# Reading a minibinder interface on a Pim-2-like kinase

The surface covered by the binder is a patchwork of short helices and loops, with aromatic and aliphatic side chains lying among charged groups and backbone atoms. It belongs to a serine/threonine-protein kinase, Pim-2-like, from Pseudorasbora parva. None of the binders here has been made or assayed, so all structures and outcomes are computed predictions.

Target sequence: MEFPEPCMSLRDYIVRKPVLYEPTAQFIMRQALLAVQVCIKHGVFHNGIHAQNFLLNERTLELKLIDFGCGQLFSSDGYESKTYVGLPYYYPPEVLTEPRFHAIPANVWALGVLLYTMVHVSHPFANWKEIRRAKIPFLYYHLSNKYRDLICQCLARDPTKRPTLEQMSQHKWMR

Starting binder, 77 residues: SDDDEEEIEEKFLKLAEKVWKKSGTKSPRLYREFRSVARDYFRMMRGDDDDDIDDDDVELALHFLRRYVERVAKALQ

Folding the sequences together gives this model.
Amino acid sequence: MEFPEPCMSLRDYIVRKPVLYEPTAQFIMRQALLAVQVCIKHGVFHNGIHAQNFLLNERTLELKLIDFGCGQLFSSDGYESKTYVGLPYYYPPEVLTEPRFHAIPANVWALGVLLYTMVHVSHPFANWKEIRRAKIPFLYYHLSNKYRDLICQCLARDPTKRPTLEQMSQHKWMR
Amino acid sequence: SDDDEEEIEEKFLKLAEKVWKKSGTKSPRLYREFRSVARDYFRMMRGDDDDDIDDDDVELALHFLRRYVERVAKALQ
């Protein structure tokens, strides 16, 4: 056994616990981003980045990405949108509106949805019309400007305006 | 209305059931998960208003459900 007990899906942790404080969310998100970066470095597009595919140790807050069954070889040329696999609430708008999508902008969008849900619990978009519009509903006044800025960058409607994984890792909220 | 929405949802879930049955998968747990995913796709298509569901969105949702079921069936092999 390489992952200490007790553990649960990150989704179960988010739903069961009170709204996460930003420092806790930061610790978890650094690991999620690193896991995605490791996948891409090894030539893999995971295609299933969402809270249900991360295992969390609730004592140490160590995180592990799981379920590589949906993974594809990384391709800089992109993918047909019909091949996208993931939970409906995490779909990037280009998958709904364009015939093709690219791995890194899609992963960044999914990480943005994950980051939003860790703090808000609810998903940022309730349906495909809201995803296509990409208007982010910030529900809490006390959230830091750095948090809001990172979310706005990751959930940019135009996938070419989203940060690279390296830019995301160097964002002030992630440091 | 509430009655119309429930009837439309049932029609969609019957289409989704056909997708599930073609897989040959016989796990009650995986079926419950599939049903949950199918309901999420229905919710994603409907929105908050009483707008009619676009036929293109129905076909897109069924396409994604077929992809989901293919992943589940492959994982059992």

The binder meets the target mainly through its second helix, around positions 37 to 45, and its third, around 57 to 75. Each trial makes replacements in the parent sequence, meaning the best design so far, and is judged against it.

## Trial 1

What does Asp40→Asn/Arg71→Tyr do to the starting binder? It comes out behind in the prediction. In the parent, Asp40 rests against the target's Tyr89, while Arg71 forms a salt bridge with the target's Asp67 and touches Cys70 and Val85. Both replacements remove a charge, which may matter, but the variant cannot be placed reliably enough to tell.

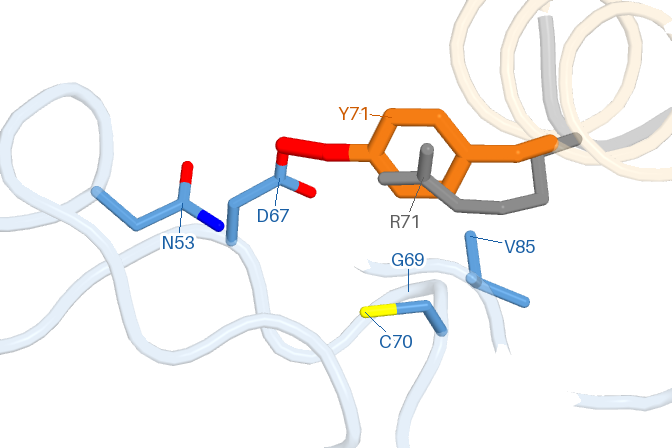
Arg71→Tyr near the target's Asp67, Cys70 and Val85, with the old side chain gray, the new one orange and target residues blue. Throughout, dashed lines are the polar contacts of just the one model drawn; the text follows the consensus of the predictions, so the two can differ.

## Trial 2

How does Met44→Gln/Ala61→Ile fare? The modelled interface deteriorates sharply, leaving no dependable binding position. The parent's Met44 nestles among the target's Pro88, Tyr89, Ala126, Asn127 and Trp128, with a backbone-to-backbone hydrogen bond to Trp128; Ala61 also touches that tryptophan. A polar amide may suit this largely nonpolar spot poorly, or isoleucine may crowd the ring.

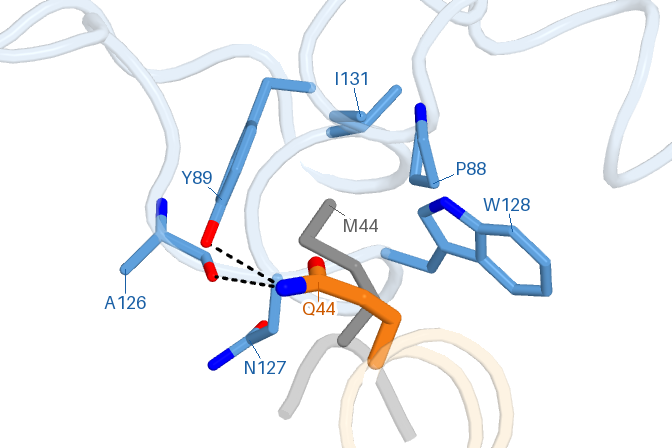
Met44→Gln beside the target's Pro88, Tyr89 and Trp128.

## Trial 3

And Leu60→Val/Arg67→Ser? The model makes this variant less likely to bind, and its placement is uncertain. Leu60 lies against the target's Trp128, whereas the binder's Arg67 only grazes the target's Lys82, Thr83 and Val85. Shortening the leucine is the more plausible cause, though the pair cannot prove it.

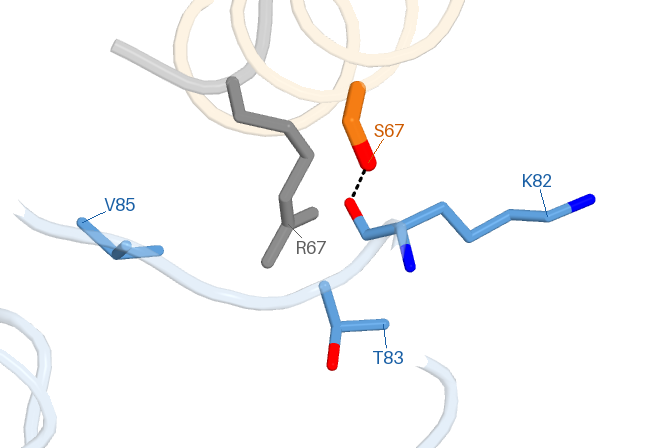
Arg67→Ser near the target's Lys82, Thr83 and Val85.

## Trial 4

What follows from Met44→Gln/Arg71→Thr? It is expected to reduce affinity, again without a trustworthy pose. The methionine's nonpolar packing and the arginine's salt bridge are both at stake. Gln44 has now lost with different partners, which casts suspicion on it without isolating it.

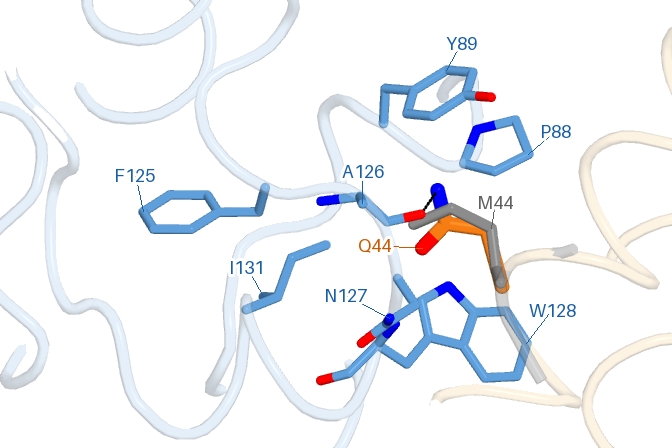
Met44→Gln with the target's Pro88, Tyr89, Phe125 and Trp128.

## Trial 5

Does Arg43→Ile/Arg67→Asn make a difference? The prediction stays about level, so the starting binder remains the parent. Ile43, like the arginine, merely brushes the target's Tyr89, Ala126 and Asn127. Asn67 adds a hydrogen bond to the backbone of the target's Lys82, perhaps worth little at an edge where water can do the same job.

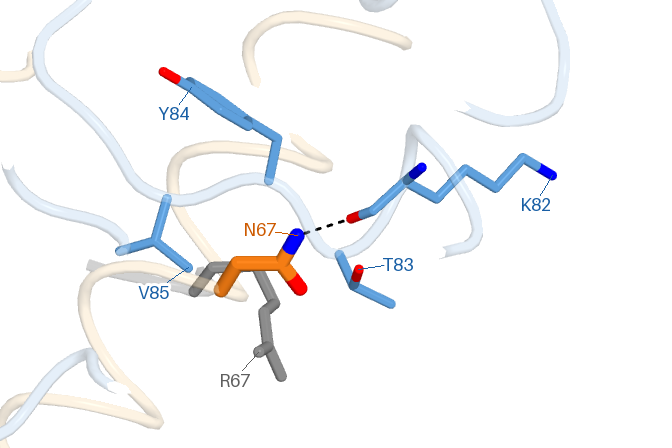
Arg67→Asn beside the target's Lys82, Thr83, Tyr84 and Val85.

## Trial 6

What about Tyr41→His/Met45→Ile? It comes out far ahead in the prediction and becomes the parent sequence. His41 keeps the tyrosine's hydrogen bond to the target's Tyr91 and its packing against Pro88 and Trp128, though it no longer packs against Tyr91. Ile45 takes over the methionine's contact with Trp128, and the binder's Asp40 now reaches the target's Pro88.

A smaller ring and a less flexible hydrophobic side chain may seat the helix better. Still, such modest contact changes hardly explain so large a gain, and neither replacement can claim it alone.

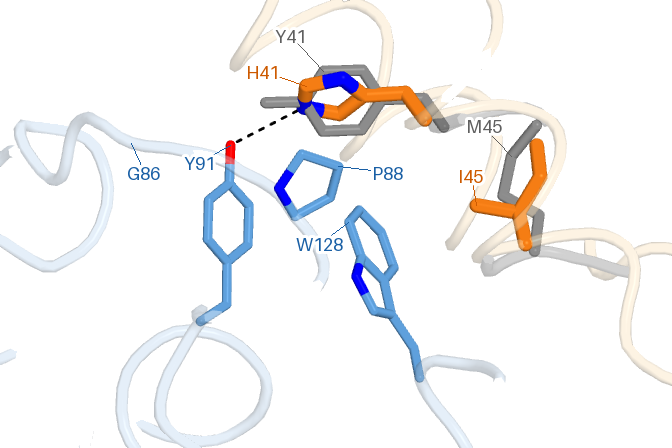
Tyr41→His/Met45→Ile against the target's Pro88, Tyr91 and Trp128.

## Trial 7

How does the new parent respond to Arg43→Met/Asp51→Ser? Predicted binding hardly moves, and the pair is not kept. In this parent Arg43 packs against the target's Tyr89 and hydrogen-bonds to it, while methionine only skims it. Ser51, in a binder loop, gives up the aspartate's salt bridge to the target's Lys129. Both interactions appear dispensable.

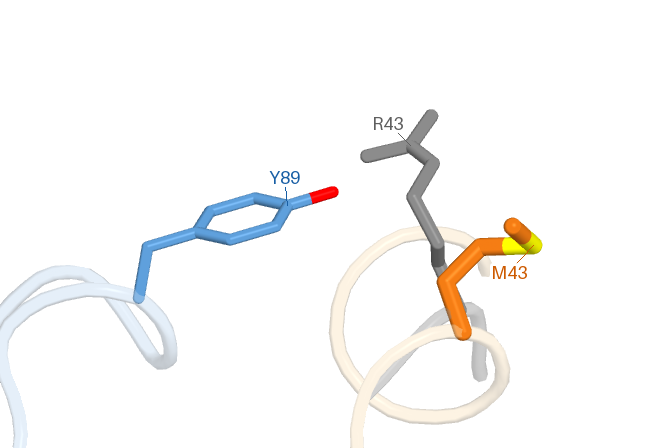
Arg43→Met next to the target's Tyr89.

## Trial 8

Where does Leu60→Glu/Glu70→Thr lead? The binder is far less likely to bind, by the model, and finds no reliable pose. The binder's Glu70 has no lasting target contact, but Leu60 covers the target's Leu96 and Trp128. Putting a carboxylate against those nonpolar side chains, away from water, is the likelier problem.

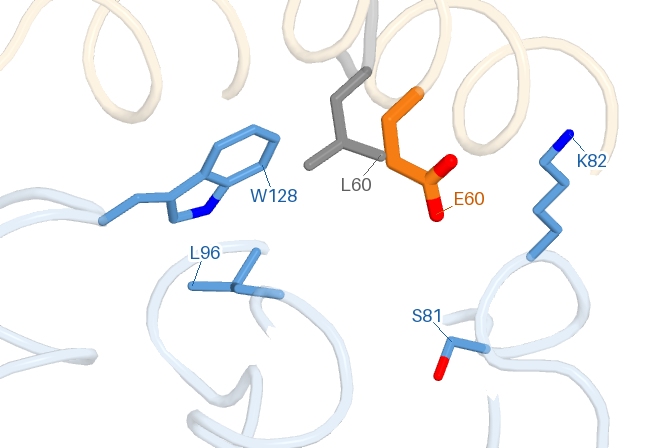
Leu60→Glu near the target's Lys82, Leu96 and Trp128.

## Trial 9

What is the effect of Arg43→Lys/Arg71→Ala? The modelled interface is about as good as before, and the parent stands. Lys43 loses the hydrogen bond to the target's Tyr89. Arg71, no longer salt-bridged in this parent, touches the target's Cys70 and Val85; alanine keeps only Cys70. Small shifts elsewhere, such as the binder's Val37 meeting the target's Leu87, may compensate. Arginine at 71 is evidently not essential here.

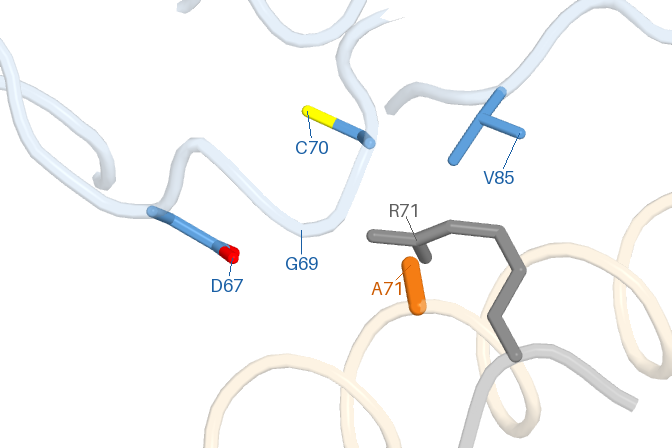
Arg71→Ala near the target's Asp67, Cys70 and Val85.

## Trial 10

What happens with Asp57→Ser/Leu60→Val? A large drop in affinity is expected. Ser57 loses the aspartate's packing on the target's Trp128 and its salt bridge to Arg132. Val60 still touches Trp128 but falls short of Leu96. A new salt bridge from the binder's Asp48 to the target's Arg133 does not make up for what looks like a loosened hold around the tryptophan.

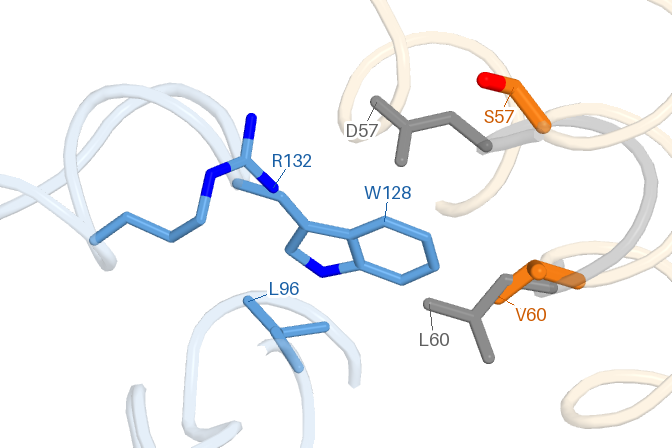
Asp57→Ser/Leu60→Val by the target's Leu96, Trp128 and Arg132.

## Trial 11

How does Val37→Arg/Asp48→Pro compare? The modelled interface improves, and both replacements are carried forward. Val37 has no consistent contact, whereas arginine is long enough to hydrogen-bond to the backbone of the target's Val85 and Gly86. In the binder's loop, Pro48 makes no steady contact but removes a negative charge from beside the target's Glu130. Either the new bonds or the relief of repulsion could be responsible.

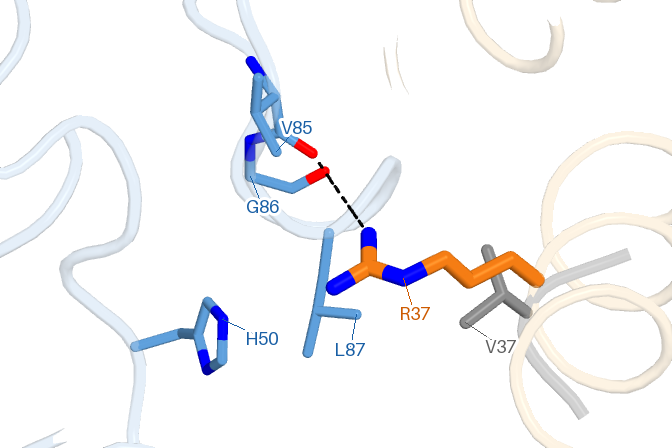
Val37→Arg beside the target's Val85, Gly86 and Leu87.

## Trial 12

What comes of Arg67→Ala/Val72→Lys? The pair is expected to enhance affinity and gives the next parent sequence. The binder's Ala67 settles against the target's Thr83, which the arginine only brushed. Lys72 packs against the target's Cys70 and forms a salt bridge with the target's Asp67, a pairing valine cannot offer. The binder's Phe64 also gains contact with the target's Leu96, suggesting that the third helix sits more snugly.

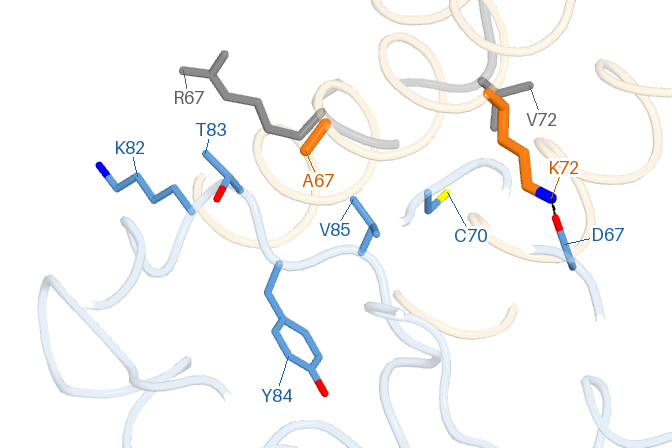
Arg67→Ala/Val72→Lys with the target's Asp67, Cys70 and Thr83.

## Trial 13

And if the replacements are Asp40→Ser/Phe64→Leu? The design falls behind in the prediction. Ser40 loses the aspartate's hydrogen bond and packing with the target's Tyr89, and scarcely reaches Pro88. Leu64 retains the target's Lys82, Tyr91 and Trp128 but loses Tyr84, Val95 and Leu96. Leucine probably underfills the space the phenyl ring occupies, though both replacements may contribute.

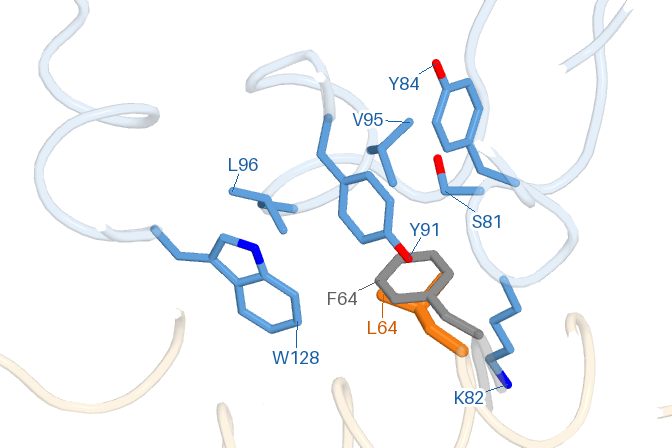
Phe64→Leu among the target's Tyr84, Tyr91, Val95, Leu96 and Trp128.

## Trial 14

What does the model make of Arg37→Leu/Ile45→Leu? Binding is predicted to be much the same, and the parent is retained. Leu37 gives up the arginine's hydrogen bonds to the target backbone but still lies against the target's Leu87. Leu45 covers the target's Trp128 as isoleucine does, and the backbone of the binder's Arg46 gains a hydrogen bond to the target's Asn127. The bonds from Arg37 therefore seem optional.

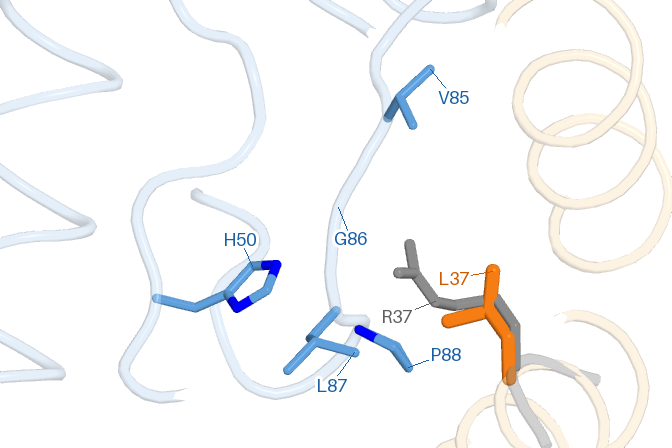
Arg37→Leu near the target's Val85, Gly86 and Leu87.

## Trial 15

Does Arg37→Ile/Ala75→Lys shift the balance? The prediction is essentially a tie, so neither replacement is adopted. Ile37 trades the backbone hydrogen bonds for packing on the target's Pro88 as well as Leu87. Lys75 keeps alanine's contact with the target's Gly69 and adds a salt bridge to the target's Asp67. That aspartate already partners the binder's Lys72 in the parent, so another positive charge may add little.

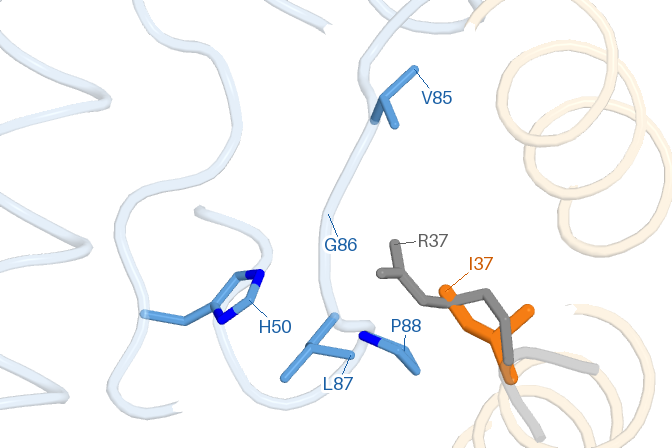
Arg37→Ile beside the target's Gly86, Leu87 and Pro88.

## Trial 16

How about Arg37→Trp/Leu60→Tyr? The modelled interface deteriorates badly. Trp37 spreads over the target's Val85 through Pro88, without the arginine's hydrogen bonds. Tyr60 keeps the target's Leu96 and Trp128 but loses Lys82. Since leucine and isoleucine at 37 manage without those bonds, excess bulk at either position is a more plausible explanation.

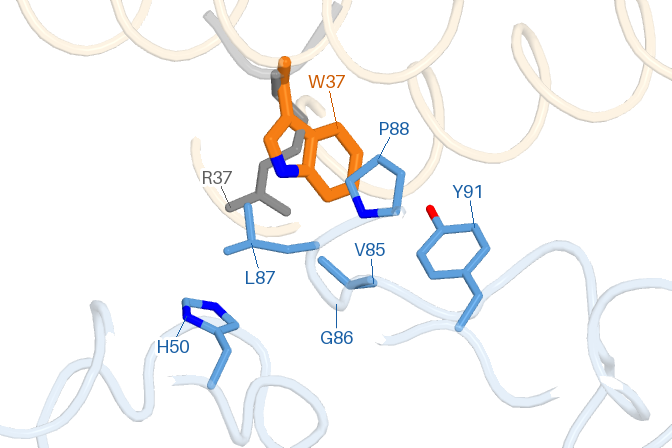
Arg37→Trp over the target's Val85, Gly86, Leu87 and Pro88.

## Trial 17

What does Ile45→Glu/Ala67→Val bring? It comes out far behind in the prediction. Glu45 still touches the target's Trp128, but sets a charge where methionine, isoleucine and leucine offer nonpolar surface. The binder's Val67 adds the target's Val85 to its contact with Thr83. Meanwhile, the binder's Leu60 and Phe64 lose the target's Leu96, and Ala61 loses Trp128. Either replacement could be unseating the third helix.

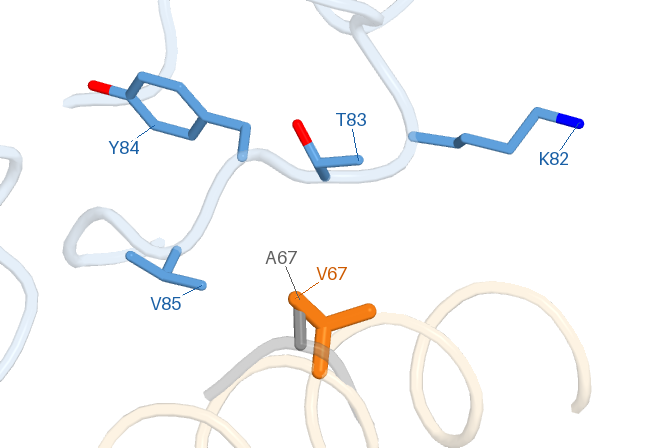
Ala67→Val near the target's Lys82, Thr83, Tyr84 and Val85.

## What this target wants

The best design comes from trial 12 and carries Val37→Arg/Tyr41→His/Met45→Ile/Asp48→Pro/Arg67→Ala/Val72→Lys. It is far ahead of the start in the prediction, with a confidently modelled interface.

Final binder: SDDDEEEIEEKFLKLAEKVWKKSGTKSPRLYREFRSRARDHFRMIRGPDDDDIDDDDVELALHFLRAYVERKAKALQ

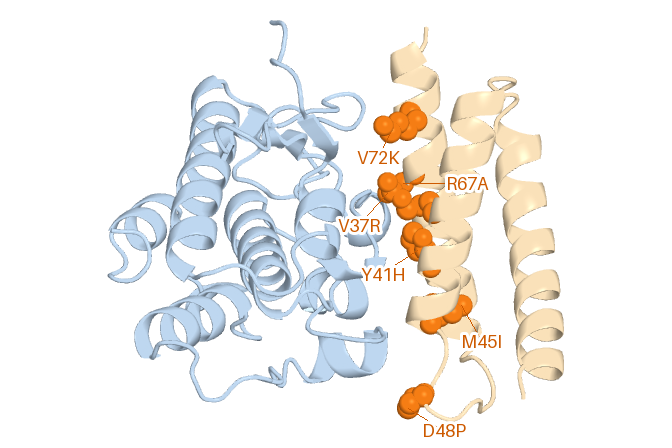
The final complex, with the target pale blue, the binder pale orange and side chains that differ from the start as orange spheres.

The predictions favor close, mostly nonpolar packing around the target's Trp128 and neighboring Pro88, Tyr91 and Leu96. On the binder, that means methionine at 44, isoleucine or leucine at 45, leucine at 60, alanine at 61 and phenylalanine at 64, with a compact hydrogen-bonding histidine at 41.

Around this core, they favor the binder's Asp40 facing the target's Tyr89, Asp57 facing Arg132, and Lys72 facing Asp67. Alanine suits binder position 67, and uncharged proline suits 48. Position 37 accepts arginine, leucine or isoleucine, while 43, 51, 71 and 75 show some latitude.

Replacements were always paired, so individual blame remains an inference. The predictions nonetheless argue against glutamine at 44, negative charge at 45 or 60, smaller side chains at 40, 57, 60 or 64, and large aromatic rings at 37 or 60.